# Point Mutations at the Interface of a Nanobody and a DUF6894 Domain-Containing Protein

The target was a DUF6894 domain-containing protein from unclassified Bosea; the sequence shown may be only one domain of it. The binder was a nanobody, and both chains are numbered sequentially from their first residue.

Target: MARFYFDTDDGTAADADDEGVDFPDRESAKNAAHAILAVMIGEKLPISDNIGLRVVVRDEYGRPFYRAGLNLEGAEIPQA
Starting nanobody: EVQLVESGGGLVQAGGSLRLSCVASGITDSSAVMAWYRQPPGNERDWVATIAGSRKFYADSVKGRFTVSRDNAKNTLYLQMNSLEPEDTATYYCWDAFNDIWGQGTLVTVSS

Predicted structure:
Amino acid sequence: MARFYFDTDDGTAADADDEGVDFPDRESAKNAAHAILAVMIGEKLPISDNIGLRVVVRDEYGRPFYRAGLNLEGAEIPQA
Amino acid sequence: EVQLVESGGGLVQAGGSLRLSCVASGITDSSAVMAWYRQPPGNERDWVATIAGSRKFYADSVKGRFTVSRDNAKNTLYLQMNSLEPEDTATYYCWDAFNDIWGQGTLVTVSS
């Protein structure tokens, strides 16, 4: 078990994780980062045509080792 | 669009000090999570320090000698390097974690 830190940015605000969460390994922490993105996108819908979400995972020493993100890109189709 | 530009590198004698700067140029704010890395000649890029919000983290090899800081009003990240050793010789890079953007690097040479 090791403590991992999940820093997030939802396009309007960033949050550096001060608390952390324990996982058995880095793979488990990566999966948790994906789950965090899923929660974040659910909170944002249906607000905007453009959403950029990011998570950075740091190890117990504070060293970043994984990044993940989601992008929603919507656009009006021009009409004649 | 967003670029990071490091400066402040140079030649310094062992025991000396240098202050590196990393200026974010472009449209928007630097990331809440930024880091310094270094690449010694002929070696891989190594992690040096992270600043995450107000929290600061250091590799064991630089702890107590280096301090990372930032000035959000100037979009500038700093690395204060004290008690420099020849083993600190490297090209130093800053990194914006959320945007995955690297600077071009600034060379630090520490002579004995």

The site on the target combined strand residues (Asp7, Thr8, Asp9, Arg54, Val56, Arg58 and Arg67) with loop residues (Thr12, Ala13, Ala14, Ala16, Asp17, Asp18, Tyr61, Gly62, Arg63 and Pro64). It was therefore a mixed surface, with acidic and basic groups set around small apolar patches.

In the starting model, binder Phe98 in CDR3 covered target Asp7, Thr8, Asp9, Arg54 and Val56. Nearby, Ala97 met Val56, Trp95 lay against Pro64 and Arg67, and Asp100 formed a salt bridge with Arg67. From CDR2, Thr50, Ala52, Arg55 and Phe57 reached Gly62 and Pro64, Arg58, Asp18, and Tyr61 and Gly62 respectively. Val33 in CDR1 touched Asp7, and framework Trp47 touched Gly62 and Arg63.

These effects come from computer-predicted structures, judged by calculation at the binding interface; nothing was measured, and whether any design really binds is unknown. Each variant was compared with the template, meaning the best design up to that point.

1. The first variant carried Thr50Val in CDR2. Thr50 hydrogen-bonded through its side chain to the backbone of target Gly62 and also touched Pro64. The mutation was predicted to be strongly damaging, and the template was kept. Val50 still met Pro64, but its apolar side chain could not make the hydrogen bond. A new salt bridge between binder Asp46 and target Arg63 did not compensate. The lost polar contact is the likeliest reason.

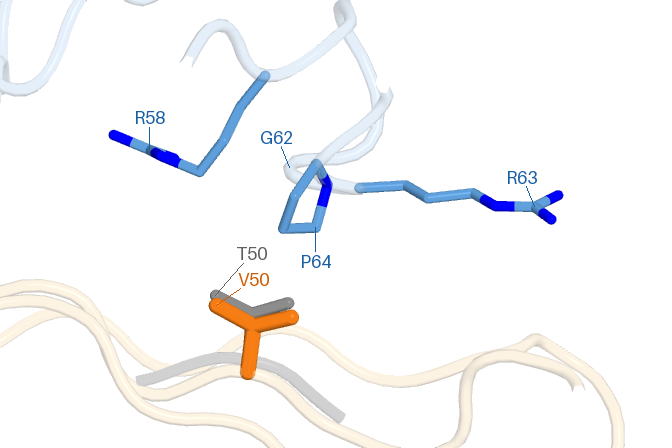
Thr50Val, with the old side chain in gray, the new one in orange and target residues Arg58, Gly62, Arg63 and Pro64 in blue. Here and below, any dashes link polar atoms that lie close in one sampled model; the description keeps to bonds found in a majority of the models.

2. Phe98Glu replaced the large CDR3 aromatic that spanned Asp7, Thr8, Asp9, Arg54 and Val56, and whose backbone hydrogen-bonded to Arg67. Predicted affinity fell steeply, so Phe98 stayed. The model offered no dependable placement for Glu98. A probable cause is that a negative charge replaced an apolar ring close to two target aspartates.

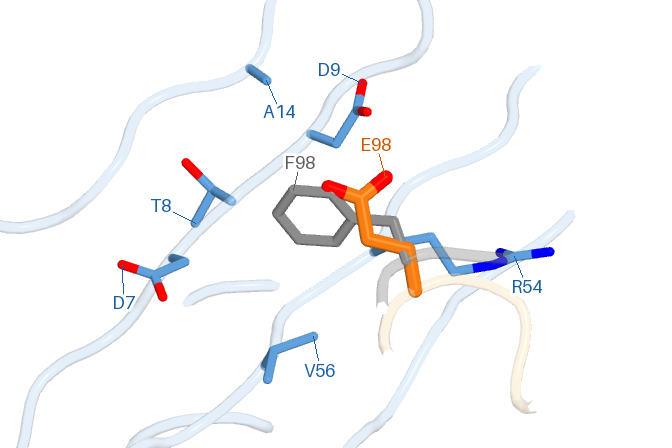
Phe98Glu, shown near target residues Asp7, Thr8, Asp9, Arg54 and Val56.

3. Phe57Ser shortened a CDR2 side chain that rested against target Tyr61 and Gly62. This variant outperformed the template in silico and became the new one, carrying Ser57 forward. Ser57 kept only the Gly62 contact. Nearby, binder Arg55 gained contact with Tyr5 but gave up its salt bridge with Asp18. On balance contacts were lost, so they do not explain the gain.

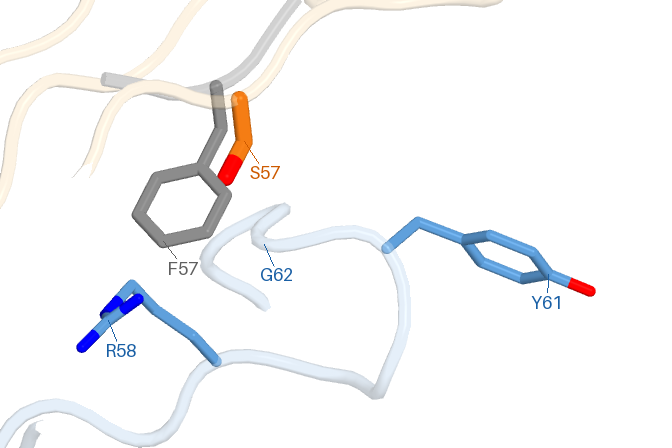
Phe57Ser, shown with target residues Arg58, Tyr61 and Gly62.

4. The next variant combined Asp29Ser/Ala52Asp/Ser54Gly/Ser57Phe. In the template, Ala52 lay against Arg58 and Ser57 against Gly62, while Asp29 and Ser54 had no steady target contact. The calculation strongly disfavored the combination, and none of it was retained. Phe57 reached Arg58, Tyr61 and Gly62, and Asp52 formed a salt bridge with Arg58. However, Asp52 also sat near Asp7, and repulsion between these like charges may have contributed. The four effects cannot be separated.

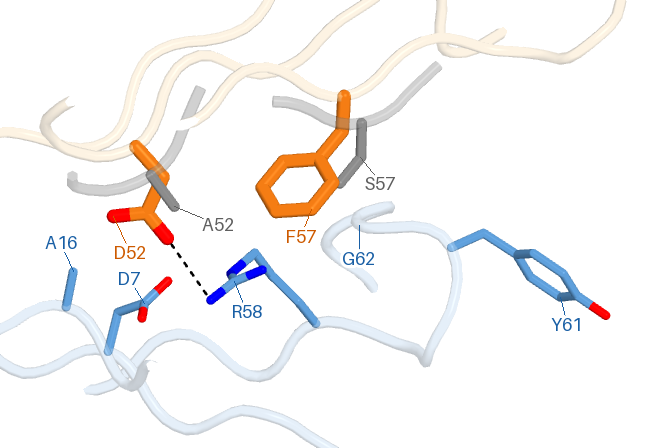
Ala52Asp and Ser57Phe, shown with target residues Asp7, Ala16, Arg58, Tyr61 and Gly62.

5. Ala52Thr was then tested alone, at the CDR2 position that touched Arg58. The predicted effect was negative, though not among the severest, and Ala52 remained in the template. Thr52 touched the same Arg58 and nothing new. The contact list gives no clear reason for the decline.

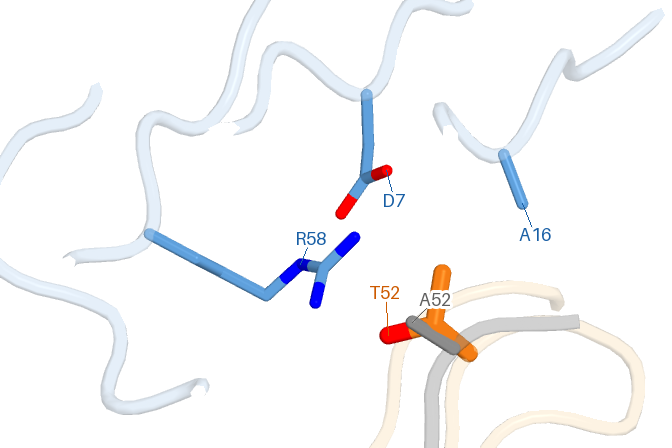
Ala52Thr, shown with target residues Asp7, Ala16 and Arg58.

6. Ala52Phe/Gly53Ala/Ser57Ile/Asp100Ser altered three CDR2 positions and one in CDR3. Ala52 met Arg58, Gly53 made slight contact with Ala16, Ser57 met Gly62, and Asp100 held its salt bridge with Arg67. The set was predicted to be severely damaging and was dropped. None of the new residues could be placed reliably. Serine cannot replace the charge of Asp100, which may have mattered, but the other three mutations could equally have been responsible.

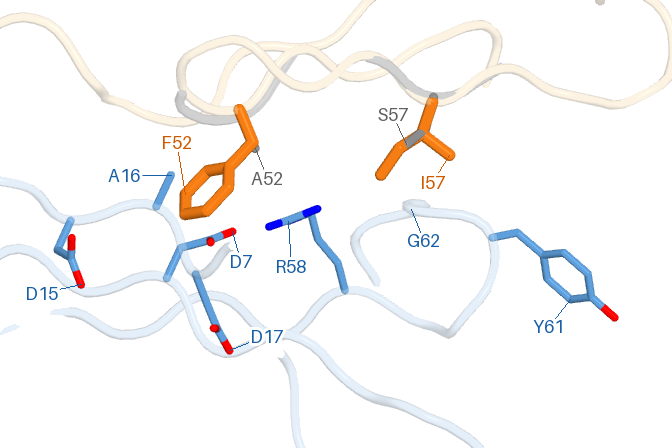
Ala52Phe and Ser57Ile, laid onto the earlier design's pose, near target residues Asp7, Ala16, Arg58, Tyr61 and Gly62.

7. Ala52Met/Trp95Glu/Ala97Glu/Phe98Asn fell mostly in CDR3. Trp95 lay against Pro64 and Arg67, Ala97 against Val56, and Phe98 across the strand residues and, in this template, Ala14; Ala52 touched Arg58. The variant underperformed heavily in silico, and the template stood. The modelled interface was no longer dependable at these positions. Exchanging two aromatic rings for polar or charged groups is a plausible cause, although the mutations were not tested apart.

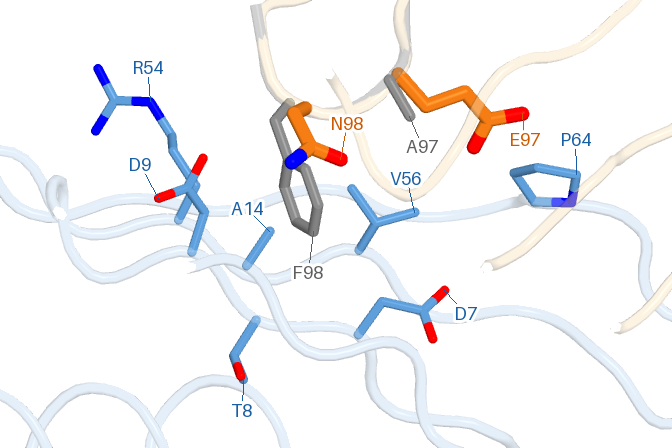
Phe98Asn and Ala97Glu, laid onto the earlier design's pose, near target residues Asp7, Asp9, Arg54, Val56 and Pro64.

8. Ser30Ala/Ala32Glu/Gly53Ser/Arg55Lys changed the edge of the site. Ser30 had no steady contact, while Ala32 and Gly53 only grazed Ala14 and Ala16. Arg55 touched Tyr5 and hydrogen-bonded to the backbone of Asp18, but lay near the like-charged Arg58. The set was predicted to be tolerated, with essentially no change, and was not carried forward. Glu32 made fuller contact with Ala14, whereas Lys55 lost Arg55's favorable contacts and remained near Arg58. Such small gains and losses may have offset one another.

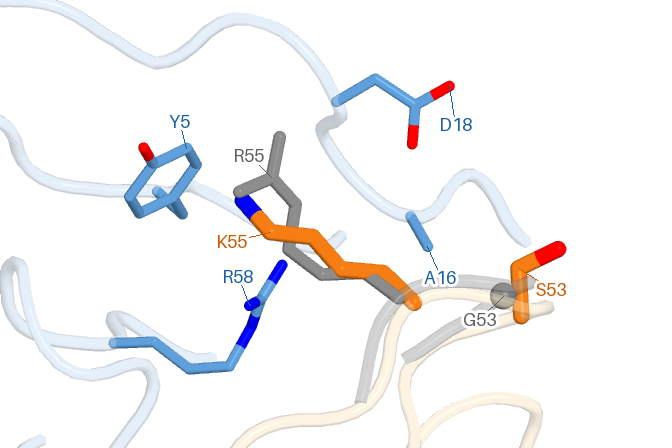
Arg55Lys and Gly53Ser, shown with target residues Tyr5, Ala16, Asp18 and Arg58.

9. Val33Ala trimmed the CDR1 side chain that rested against Asp7. Predicted affinity fell sharply, and Val33 was kept. Ala33 made only marginal contact with Asp7. The smaller side chain probably left this part of the interface poorly filled.

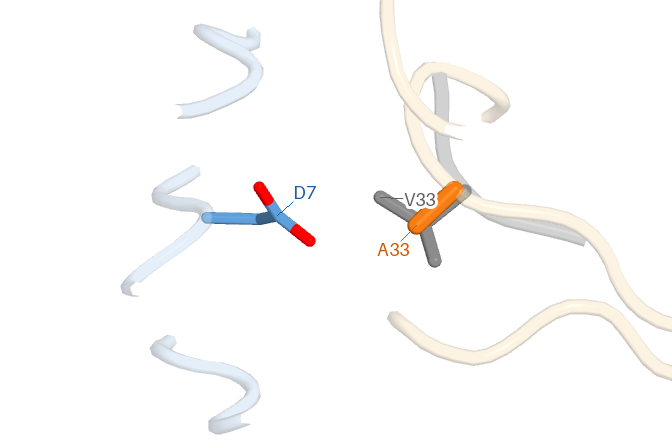
Val33Ala, shown with target residue Asp7.

10. Thr50Ile returned to the position whose side chain hydrogen-bonded to the backbone of Gly62 and touched Pro64. The mutation was predicted to be strongly damaging, leaving Thr50 in place. Ile50 touched Arg58 and Pro64, and Asp46 again paired with Arg63, but the Gly62 hydrogen bond vanished and Ala52 lost Arg58. As with valine, additional apolar contact apparently did not repay the lost hydrogen bond.

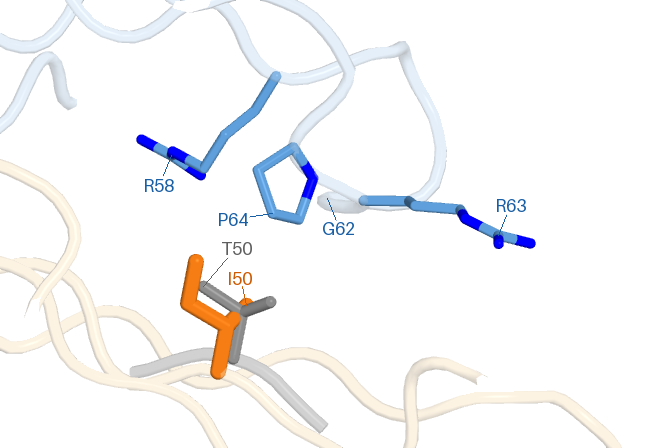
Thr50Ile, shown with target residues Arg58, Gly62, Arg63 and Pro64.

11. Ser30Lys/Ala97Trp/Phe98Asp/Asn99Asp joined one CDR1 mutation to three in CDR3. Ala97 touched Val56, Phe98 covered its broad patch, and Asn99 just reached Arg67; Ser30 had no steady contact. The calculation disfavored the set by a wide margin, and it was discarded. No reliable placement emerged for the new residues. Asp98 would bring negative charge toward Asp7 and Asp9, a likely contributor, though Trp97 and the other changes may also have done harm.

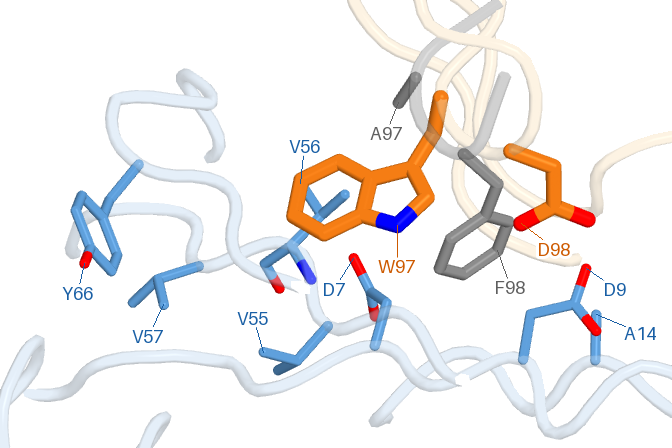
Phe98Asp and Ala97Trp, laid onto the earlier design's pose, near target residues Asp7, Asp9, Ala14 and Val56.

12. Val33His/Ala52Thr/Arg55Leu/Ser57Phe altered CDR1 and CDR2 together. Val33 touched Asp7, Ala52 touched Arg58, Arg55 met Tyr5 and the Asp18 backbone while lying near Arg58, and Ser57 met Gly62. The combination was predicted to be advantageous, and all four mutations entered the template. His33 hydrogen-bonded to Asp7 and reached Val56, Arg58 and Pro64. Thr52 also hydrogen-bonded to Asp7, Leu55 met Asp18, and Phe57 spanned Arg58, Tyr61 and Gly62. The wider contacts and the removal of Arg55's charge near Arg58 may have helped, but no single mutation can be credited.

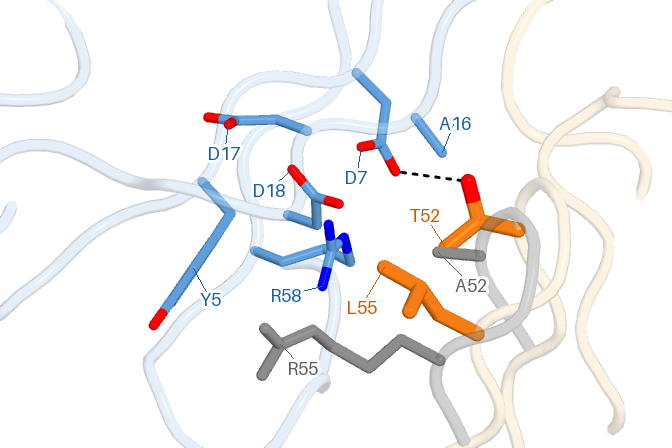
Ala52Thr and Arg55Leu, shown with target residues Tyr5, Asp7, Ala16, Asp18 and Arg58.

13. Phe57Asp/Ala97Ser/Phe98Tyr/Asn99Trp was built on this new template. Phe57 touched Arg58, Tyr61 and Gly62; Ala97 met Val56; Phe98 covered its usual patch; and Asn99 had slight contact with Arg67. The predicted effect was strongly negative, and the template was unchanged. The new side chains had no trustworthy placement. Losing the aromatic ring at position 57 may have contributed, but the combination hides the share of each mutation.

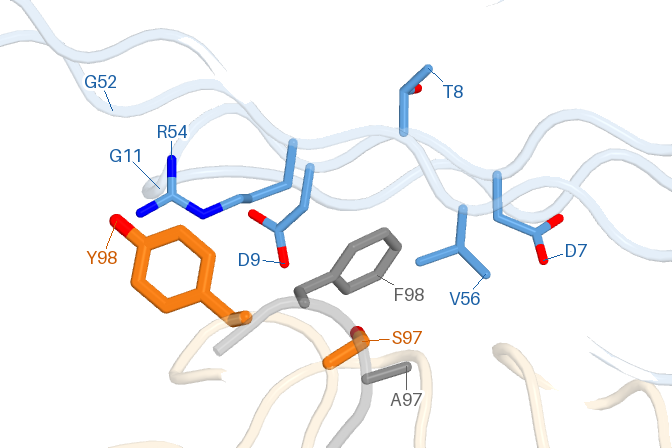
Phe98Tyr and Ala97Ser, shown near target residues Asp7, Thr8, Asp9, Arg54 and Val56.

14. Ala97Phe enlarged the small CDR3 residue that touched Val56 and whose backbone hydrogen-bonded to Arg67. This variant underperformed the template severely in silico, and Ala97 was retained. Phe97 met both Val56 and Pro64, yet the backbone bond to Arg67 disappeared, as did the His33 hydrogen bond to Asp7 and Asp29's contacts with Ala14. The bulky ring probably displaced its surroundings.

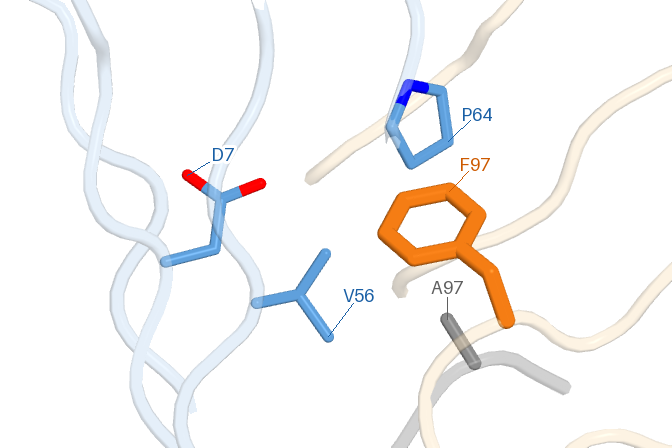
Ala97Phe, shown with target residues Asp7, Val56 and Pro64.

15. His33Met replaced the CDR1 residue that hydrogen-bonded to Asp7 and touched Val56, Arg58 and Pro64. The mutation was predicted to be neutral, and His33 stayed in the template. Met33 touched all four target residues but made no hydrogen bond. Its broad contact may have made up for the lost polar interaction.

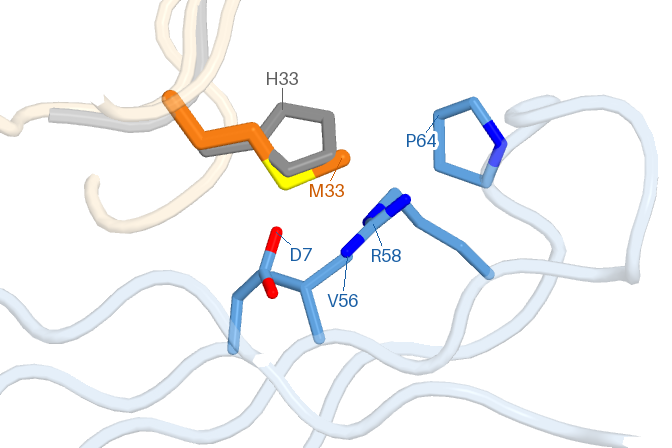
His33Met, shown with target residues Asp7, Val56, Arg58 and Pro64.

16. Asp29Leu/Ser31Arg/Phe57Leu/Phe98Leu touched CDR1, CDR2 and CDR3. Asp29 hydrogen-bonded to the Ala14 backbone despite lying near Asp9; Ser31 grazed Ala14; Phe57 and Phe98 made their broad aromatic contacts. Predicted affinity dropped steeply, and the set was rejected. The model could not settle the new residues. Replacing two aromatic rings with smaller leucines may have cost contact, but Asp29Leu also removed a hydrogen-bonding group.

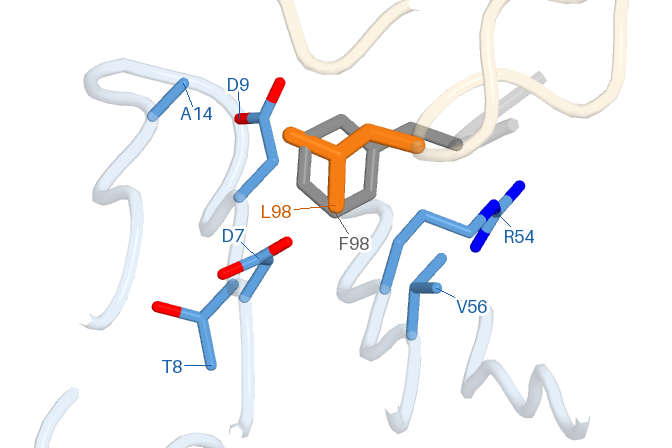
Phe98Leu, shown near target residues Asp7, Thr8, Asp9, Ala14, Arg54 and Val56.

17. Phe98Tyr tested a close relative of the central CDR3 aromatic, which touched Asp7, Thr8, Asp9, Ala14, Arg54 and Val56. The calculation disfavored it, though less severely than many other variants, and Phe98 remained. Tyr98 kept most contacts and added a side-chain hydrogen bond to the Thr8 backbone, but it lost Ala14. Asp29 also lost its Ala14 contacts, and His33 lost Pro64. The added polar group seemingly did not repay those losses.

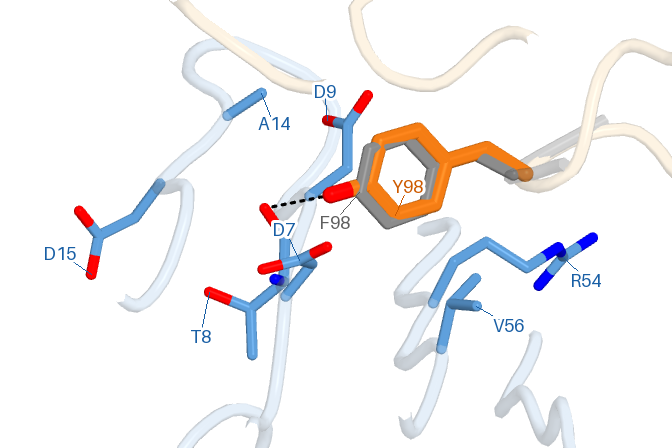
Phe98Tyr, shown with target residues Asp7, Thr8, Asp9, Ala14, Arg54 and Val56.

18. Asp29His/Ala32Val/Thr52Lys/Phe98Met changed two CDR1 positions, one in CDR2 and one in CDR3. Asp29 bonded to the Ala14 backbone, Ala32 grazed Ala14, Thr52 hydrogen-bonded to Asp7 and touched Ala16 and Arg58, and Phe98 covered its patch. The variant was predicted to be strongly damaging and was not adopted. No new side chain was placed with confidence. Loss of the aromatic ring at position 98 is one possible cause among four.

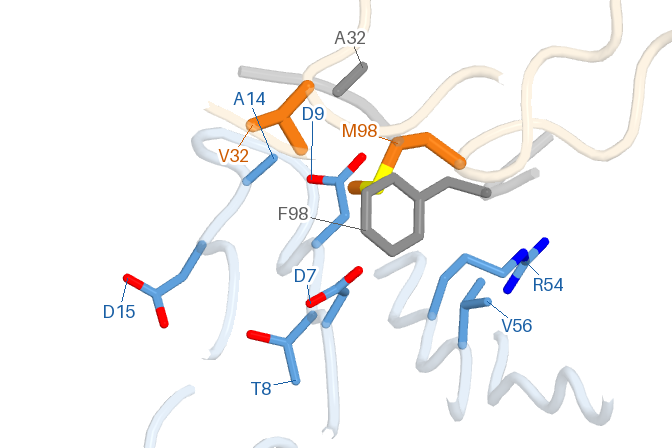
Phe98Met and Ala32Val, laid onto the earlier design's pose, near target residues Asp7, Thr8, Asp9, Ala14 and Val56.

The overall best design was the template set by Val33His/Ala52Thr/Arg55Leu/Ser57Phe. Relative to the starting nanobody it carried Val33His, Ala52Thr and Arg55Leu, with position 57 back to phenylalanine. Its predicted gain over the start was large, and its interface was modelled with confidence.

Final nanobody: EVQLVESGGGLVQAGGSLRLSCVASGITDSSAHMAWYRQPPGNERDWVATITGSLKFYADSVKGRFTVSRDNAKNTLYLQMNSLEPEDTATYYCWDAFNDIWGQGTLVTVSS

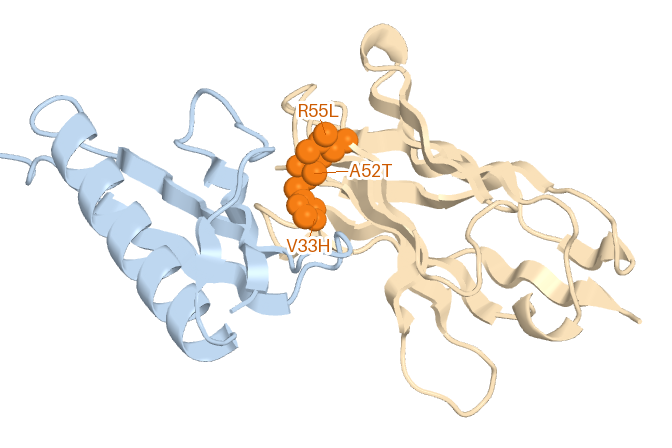
The whole final complex, with the target in pale blue, the binder in pale orange and the side chains that differ from the start as orange spheres.

Taken together, the predictions favored a binder that laid an aromatic CDR3 residue across the target's Asp7, Thr8, Asp9, Arg54 and Val56. Phenylalanine at position 98 served best: glutamate was strongly disfavored alone, tyrosine moderately so, and every combination that replaced Phe98 failed in the calculation. Position 97 beside it favored a small residue, since phenylalanine alone was strongly damaging.

Position 50 favored threonine, whose side chain could bond to the Gly62 backbone; neither valine nor isoleucine could do so. Position 33 favored a side chain with reach. Histidine and methionine were predicted to be equivalent, while cutting valine to alanine was costly.

Other lessons were less certain. Thr52 was unfavorable alone in an earlier template but belonged to the favorable foursome, so its value seemed to depend on its neighbors. At position 57, serine first surpassed phenylalanine, yet phenylalanine returned within that same foursome. Leu55 was never isolated. Trp95 and Asp100, which met Pro64 and Arg67, were changed only in damaging combinations, so keeping them was the cautious choice.

What the predictions advised avoiding was clearest at the center: negative charge at position 98 near Asp7 and Asp9, bulk at position 97, and the loss of hydrogen-bonding ability at position 50.